# Side-chain substitutions in a minibinder for a Rhodoplanes SnoaL-like protein

The target is a SnoaL-like domain-containing protein from Rhodoplanes.

Target sequence: MVAEPNGGGGRDRGALLQVLTALEVDYWHEVDLHHGREGHGFYVPDGLFVIGDTRMEGRDAVRGFYAWREARGARTARHVVTNFRIDRAGEDEATLRCILLLYAADGEPVLPSLPAIMIADVTSDCVRQDGRWLYRSHVLTPVFMGGVAPTIPPAAEP

Starting binder sequence: MTLTFDDLREAAERGETLPPNARFEVIFLNPDGTVRFRFSASGETLEDLRSMAEIFRELFGDDDDDVYVVFEER

Every structure and every change in binding described here is computed rather than measured.

## 1. F39Y and S42T

Both substitutions fall in the binder's third strand, where F39 rests against target T54, M56 and F65, and S42 hydrogen-bonds to target D53. The mutant is predicted to be a better binder than the starting design, and it becomes the working design.

Y39 and T42 keep the same partners. Tyrosine preserves the aromatic ring, while threonine preserves the hydroxyl and generally suits strands. Either could help, but the contacts don't explain the gain.

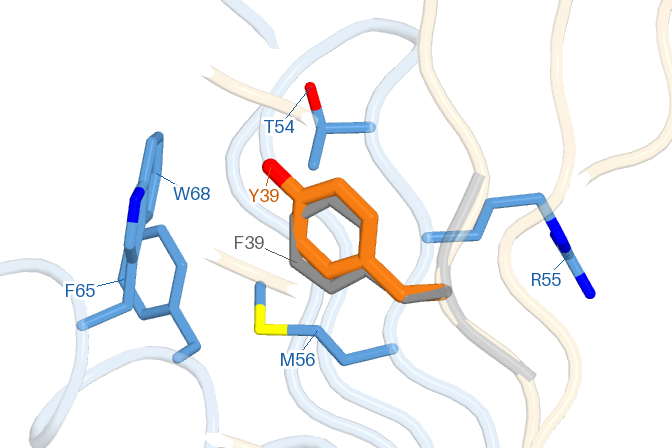
F39Y beside target T54, M56 and F65, with the old side chain in gray, the new one in orange and target residues in blue. Here and below, any dashes link polar atoms that lie close in one sampled model; some don't hold up in repeat predictions, and the text doesn't count them.

## 2. D7E, M52L and A53V

In the binder's second helix, M52 touches target W68. Its neighbor A53 makes no steady target contact, nor does D7 in the first helix. The modelled hold on the target tightens, and all three substitutions join the working design.

L52 still meets W68, while E7 and V53 stay out of the interface. Binder I55 picks up target G64, binder D48 stops leaning on W68, and binder E25 sits near the like-charged target E57. Leucine is less flexible than methionine and may seat the helix better, though its share of the gain is unknown.

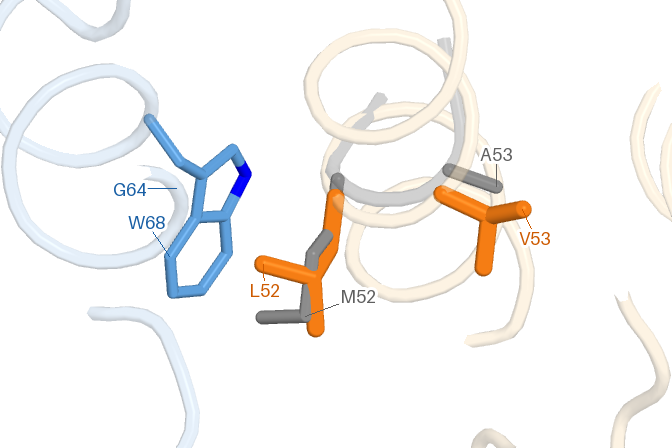
M52L and A53V, with target G64 and W68.

## 3. S40T, A41L and L59F

Binder S40 pairs backbone to backbone with target R55, A41 touches target T54, and L59, in the second helix, lies against target R63. In this model, the substitutions leave the binder far worse at binding, and the working design stands.

No reliable bound arrangement emerges, so there are no new contacts to read. All three side chains grow, which makes crowding a plausible cause.

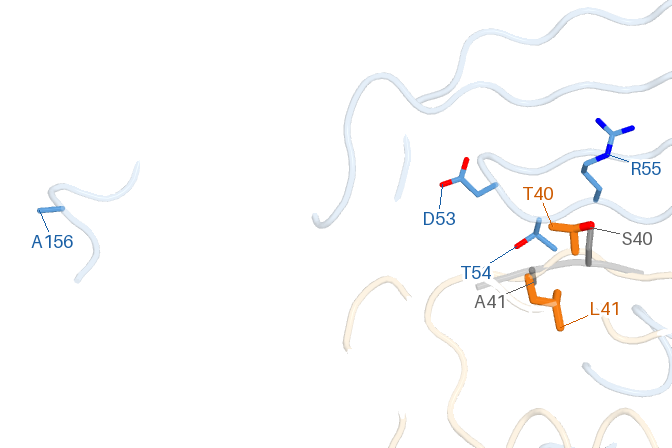
S40T and A41L, with target D53, T54 and R55.

## 4. F56L and F60L

These two rings in the binder's second helix face a target helix, F56 over G64 and F60 against D60 and R63. Predicted binding drops sharply, and both phenylalanines stay.

L56 still reaches G64, but L60 touches only D60, and binder I55 loses G64. Glycine has no side chain and leaves an exposed patch of helix, which a broad ring may cover better than leucine does. The lost R63 contact could matter too.

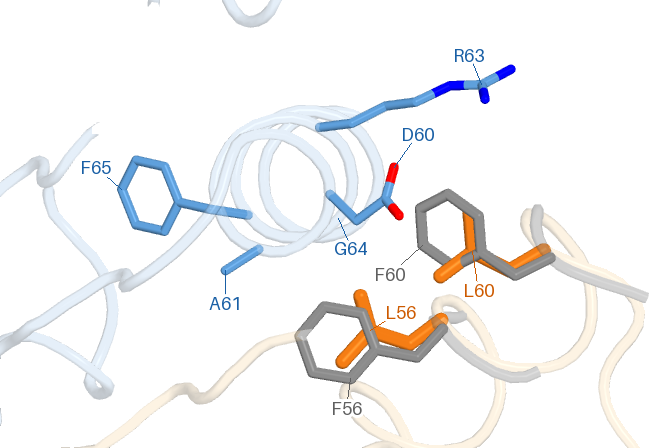
F56L and F60L, with target D60, R63 and G64.

## 5. F37L and L59F

One ring is removed at binder strand position 37, which touches target D60 and A61, and another is added at position 59, beside target R63. The variant is predicted to be a much worse binder than the working design and is set aside.

L37 keeps both partners, and F59 spreads across target R63, G64 and A67. Binder R38 gains a salt bridge to target E57 and binder F56 reaches target A61, while binder I55 loses G64. The added contacts may reflect a shifted fit more than a snugger one.

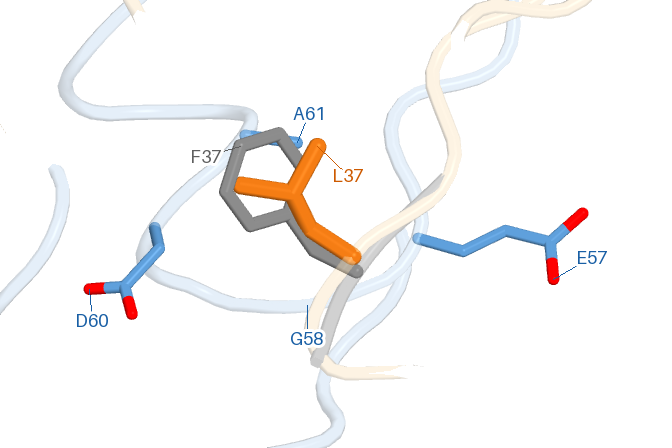
F37L, with target E57, D60 and A61.

## 6. V26I and F37L

The substitution at binder F37, next to target D60 and A61, now comes with one at V26, a second-strand residue without steady target contact. The computed hold is much looser, so neither is kept.

I26 stays clear of the target and L37 keeps its partners. Again binder F56 reaches target A61 and I55 leaves target G64. The resemblance to mutant 5 suggests that leucine fills the ring's space poorly, although V26I could also disturb the binder's fold.

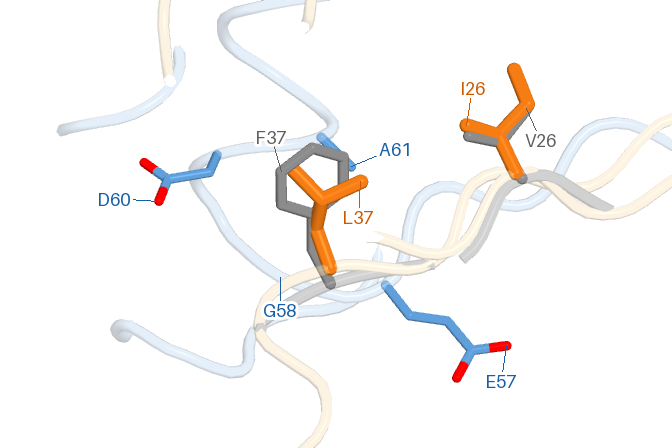
F37L and V26I, with target D60 and A61.

## 7. E16V, S40T and L59F

Binder E16 is a loop residue with no steady target contact, S40 pairs with the backbone of target R55, and L59 touches target R63. In this model, the mutant binds far less well, and the working design is unchanged.

V16 makes no steady contact, T40 keeps the backbone bond, and F59 adds target A67. However, binder R23 and T42 both lose their hydrogen bonds to target D53. That end of the interface may be working loose.

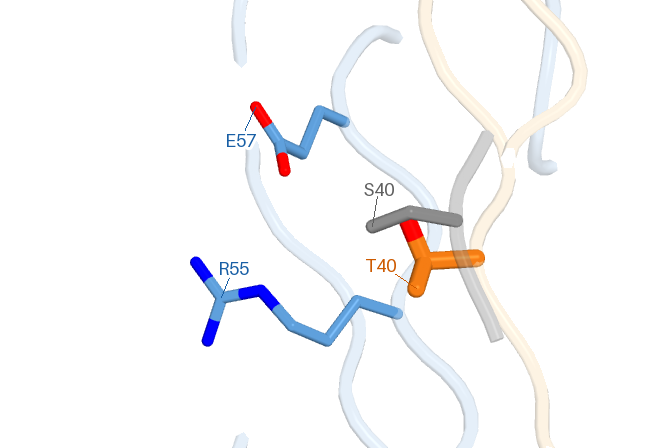
S40T, with target R55 and E57.

## 8. A41L and F56M

Binder A41 sits against target T54, and F56 covers target G64. Predicted binding falls steeply, and the pair is dropped.

M56 still meets G64, but L41, despite its size, only grazes T54. Binder Y39 leaves T54 and hydrogen-bonds to the backbone of target A61 and F65, while T42 loses target D53. Leucine may be wedging the strands apart, with the lost ring at 56 a possible further cost.

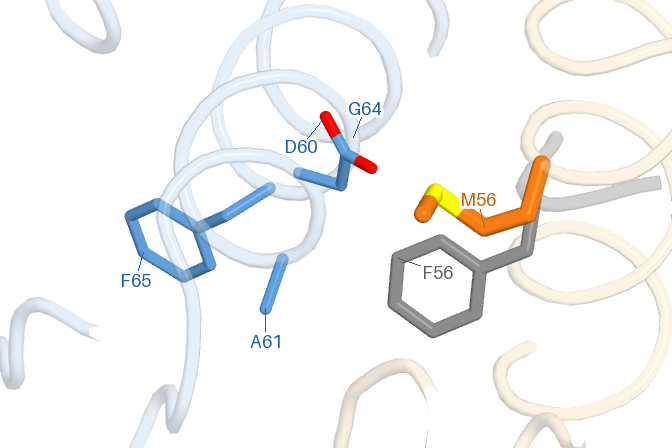
F56M, with target A61, G64 and F65.

## 9. S40T and L59F

This is mutant 7 without its loop substitution, altering only the binder residues that meet target R55 and R63. It is predicted to be a far worse binder than the working design, which stays in place.

T40 holds the R55 backbone and F59 touches target R63 and A67, but binder R23 and T42 again let go of target D53. This pair is enough to produce a large loss without E16V.

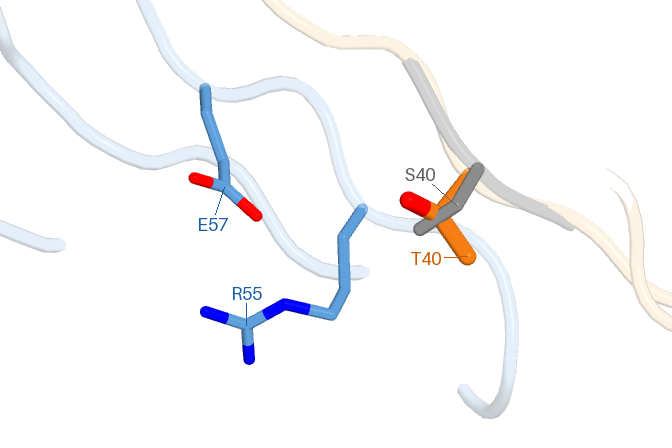
S40T, with target R55 and E57.

## 10. S40T, D64K and V67I

Binder S40, the backbone partner of target R55, changes along with two residues lacking steady target contact: D64 in a loop and V67 in the fourth strand. The modelled hold loosens, and nothing is carried forward.

K64 and I67 remain outside the interface. T40 keeps its backbone bond, yet binder T42 loses target D53, hinting that a branched side chain at 40 nudges the strand. The loss is milder than in mutant 9, which suggests that L59F adds a cost there, though the other substitutions blur the comparison.

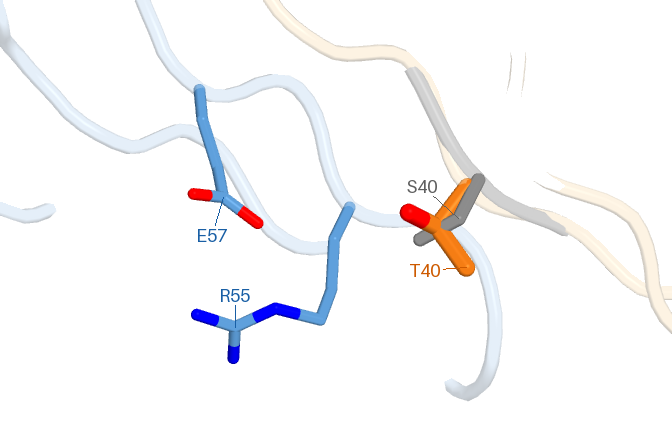
S40T, with target R55 and E57.

## 11. S40T, F56M and L59F

The substitutions of mutant 9, facing target R55 and R63, are joined by one at binder F56, over target G64. In this model, the binder ends up much worse at binding, and all three are discarded.

M56 keeps G64, F59 touches target R63 and A67, and the hydrogen bonds from binder R23 and T42 to target D53 disappear. A slimmer residue at 56 apparently does not make up for the other two substitutions.

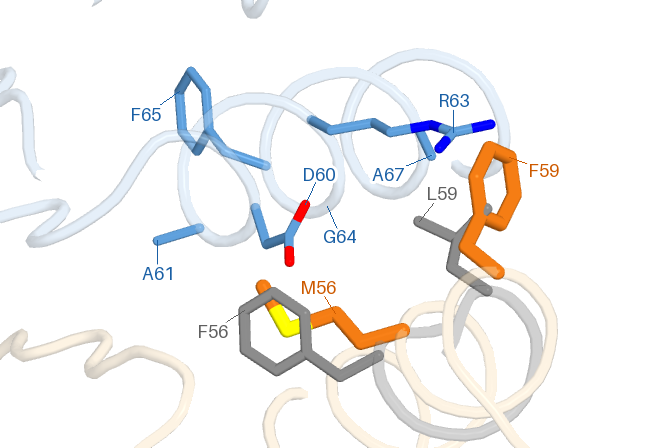
L59F and F56M, with target R63, G64 and A67.

## 12. F37Y, Y39M and F60R

Three binder rings change: F37 by target D60 and A61, Y39 by T54, M56 and F65, and F60 by D60 and R63. Predicted binding goes down heavily, and the working design stands.

The model cannot place this mutant with confidence. Methionine gives up the ring over a largely hydrophobic patch, and arginine brings positive charge near target R63. Either might hurt, as might the added hydroxyl at 37.

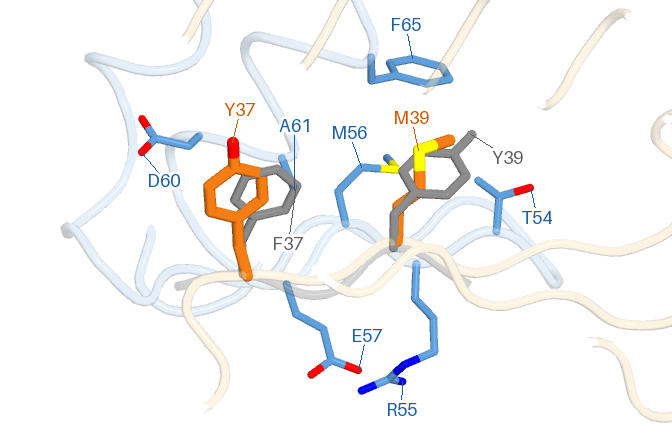
Y39M and F37Y, with target T54, M56, D60, A61 and F65.

## 13. R38F, Y39F and F56R

Binder R38 lies against target E57 and pairs with its backbone, Y39 covers target T54, M56 and F65, and F56 covers target G64. The variant is predicted to be a much weaker binder and is not kept.

Its position on the target is uncertain. The starting design already accommodates F39, so suspicion falls more on losing the positive charge near E57 or on pressing a charged arginine against G64.

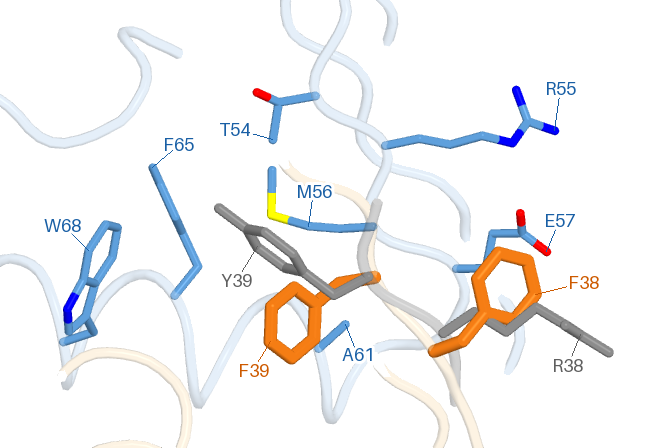
Y39F and R38F, laid onto the earlier design's pose, with target T54, M56, E57 and F65.

## 14. R23H, F37R and F60Y

R23, in the binder's second strand, hydrogen-bonds to the backbone of target D53, while binder F37 and F60 both touch target D60. The computed hold is far looser, leaving the working design as it is.

No dependable complex is predicted. Histidine may be too short to reach D53, and although arginine could in principle pair with D60, it replaces a hydrophobic ring beside target A61. The effect of Y60 can't be separated from these.

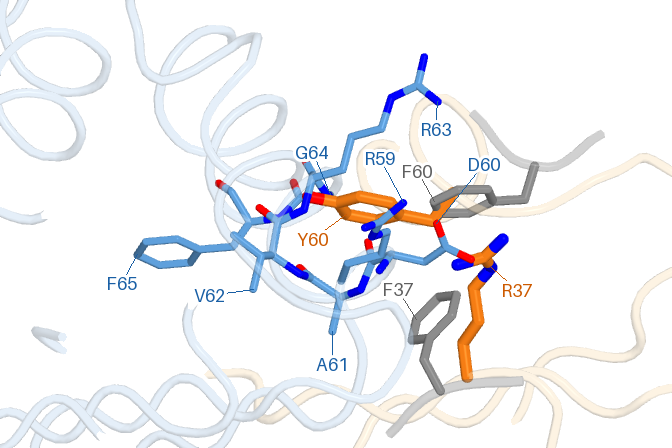
F60Y and F37R, laid onto the earlier design's pose, with target D60, A61 and R63.

## 15. F37L, Y39F and L52M

Binder Y39, at the target patch around M56, and L52, at target W68, revert to their starting residues, while F37, at target D60 and A61, becomes leucine. In this model, binding is far poorer, and the mutant is set aside.

All three positions keep their partners, though binder I55 loses target G64, as it does in mutants 5 and 6. That pattern again suggests leucine is a poor fit at 37, but the reversions may also undo earlier gains.

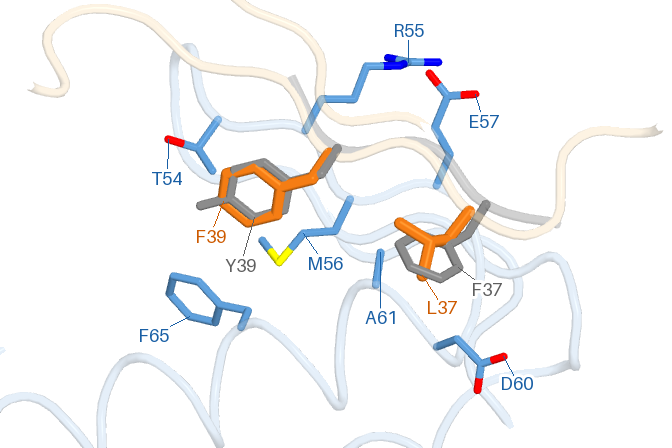
Y39F and F37L, with target T54, M56, D60, A61 and F65.

## 16. R23N, Y39W and L52F

Binder R23 reaches the backbone of target D53, Y39 rests on target T54, M56 and F65, and L52 meets target W68. Predicted binding declines sharply, and none of the three is adopted.

The model finds no convincing way to seat the binder. Larger side chains at both 39 and 52 may overfill the interface, while asparagine lacks arginine's reach.

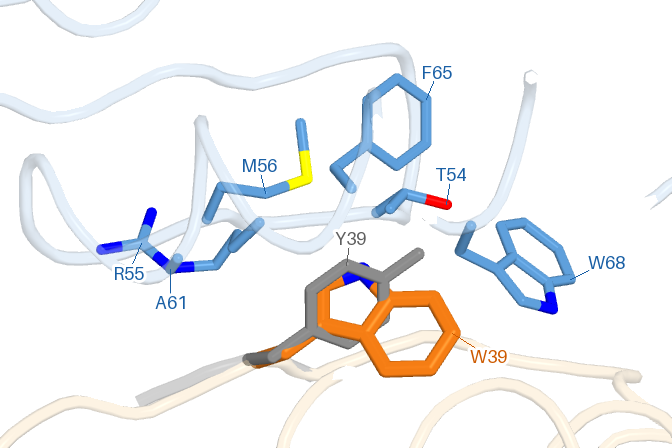
Y39W, with target T54, M56 and F65.

## 17. R38L and F56W

Binder R38 runs alongside target E57, and F56 sits over target G64. This variant is predicted to bind much less well than the working design, which is retained.

L38 keeps both the backbone bond and the contact with E57, but offers no complementary charge. W56 spans target A61 and G64, while binder I55 loses G64. The larger ring may hold the helices apart, though the missing charge could also contribute.

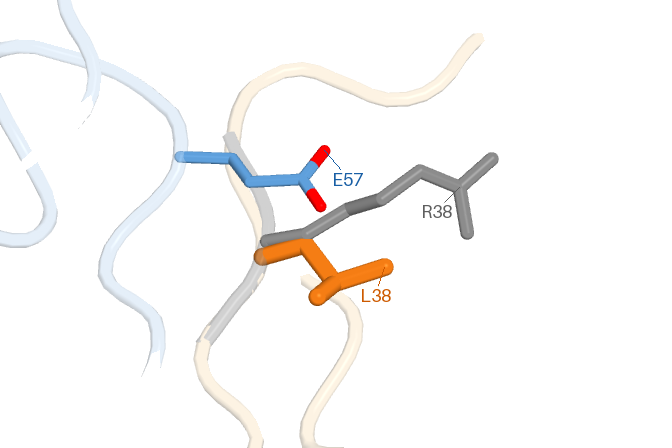
R38L, with target E57.

## 18. A41E and L52R

Charges replace two nonpolar binder residues, A41 against target T54 and L52 against target W68. The modelled hold is much weaker, and both originals stay.

No trustworthy bound structure results. Glutamate probably needs more room than alanine's site offers and would sit near the acidic target D53. Arginine can stack on tryptophan, but burying its charge may cost too much.

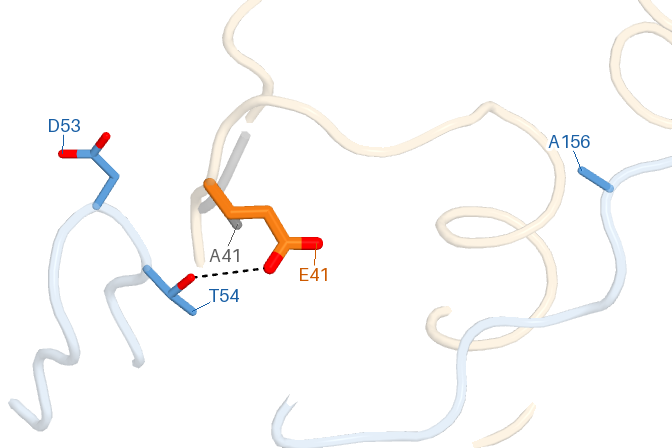
A41E, with target D53 and T54.

## 19. F37A, G43R and I55T

Binder F37 touches target D60 and A61, loop residue G43 has no steady contact, and I55 spans target G64, A67 and W68. In this model, the mutant is far worse at binding, so the working design is unchanged.

A37 keeps its neighbors with much less surface, R43 finds no steady partner, and T55 loses G64. Binder Y39 also loses target F65, and T42 loses target D53. Shrinking two hydrophobic side chains likely leaves gaps, and replacing glycine may strain the loop.

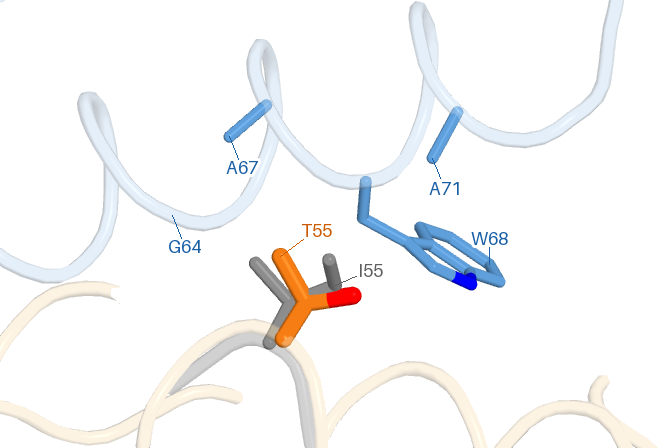
I55T, with target G64, A67 and W68.

## What this target wants

The best design is mutant 2, carrying D7E, F39Y, S42T, M52L and A53V. It is predicted to bind far better than the starting design, with a confidently modelled interface.

Final binder sequence: MTLTFDELREAAERGETLPPNARFEVIFLNPDGTVRFRYSATGETLEDLRSLVEIFRELFGDDDDDVYVVFEER

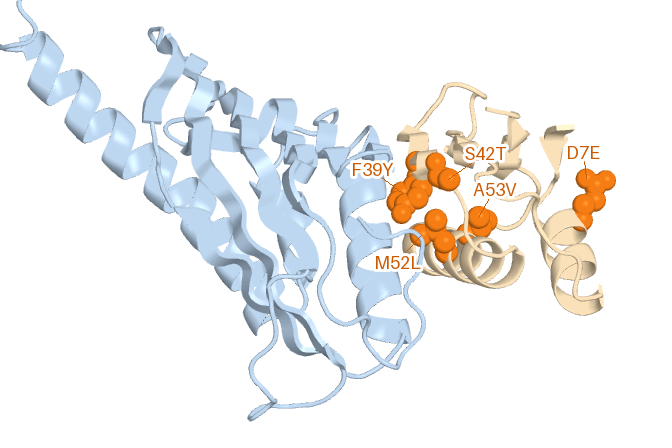
The whole final complex, with the target in pale blue, the binder in pale orange and side chains that differ from the start as orange spheres.

The predictions favor a binder strand paired along the target's strand, with R38 and S40 bonding to the backbones of target E57 and R55. They favor phenylalanine at binder position 37, tyrosine at 39 over target T54, M56 and F65, and small residues at 40 and 41. Polar contacts frame this core: binder R23 and T42 hydrogen-bond to target D53, and binder R36 and D48 form salt bridges with target D60 and R72.

On the binder's second helix, the predictions favor closely fitted hydrophobic side chains: leucine at 52 and isoleucine at 55 against target W68, phenylalanine at 56 over target G64, and leucine at 59 and phenylalanine at 60 by target R63. Binder S51 adds a hydrogen bond to W68.

The models disfavor mutants that shrink the rings at binder positions 37, 56 and 60, add bulk at 40, 41, 56 or 59, or put charges into the hydrophobic core, even when new contacts appear. Every mutant combines substitutions, so these preferences for individual positions remain inferences.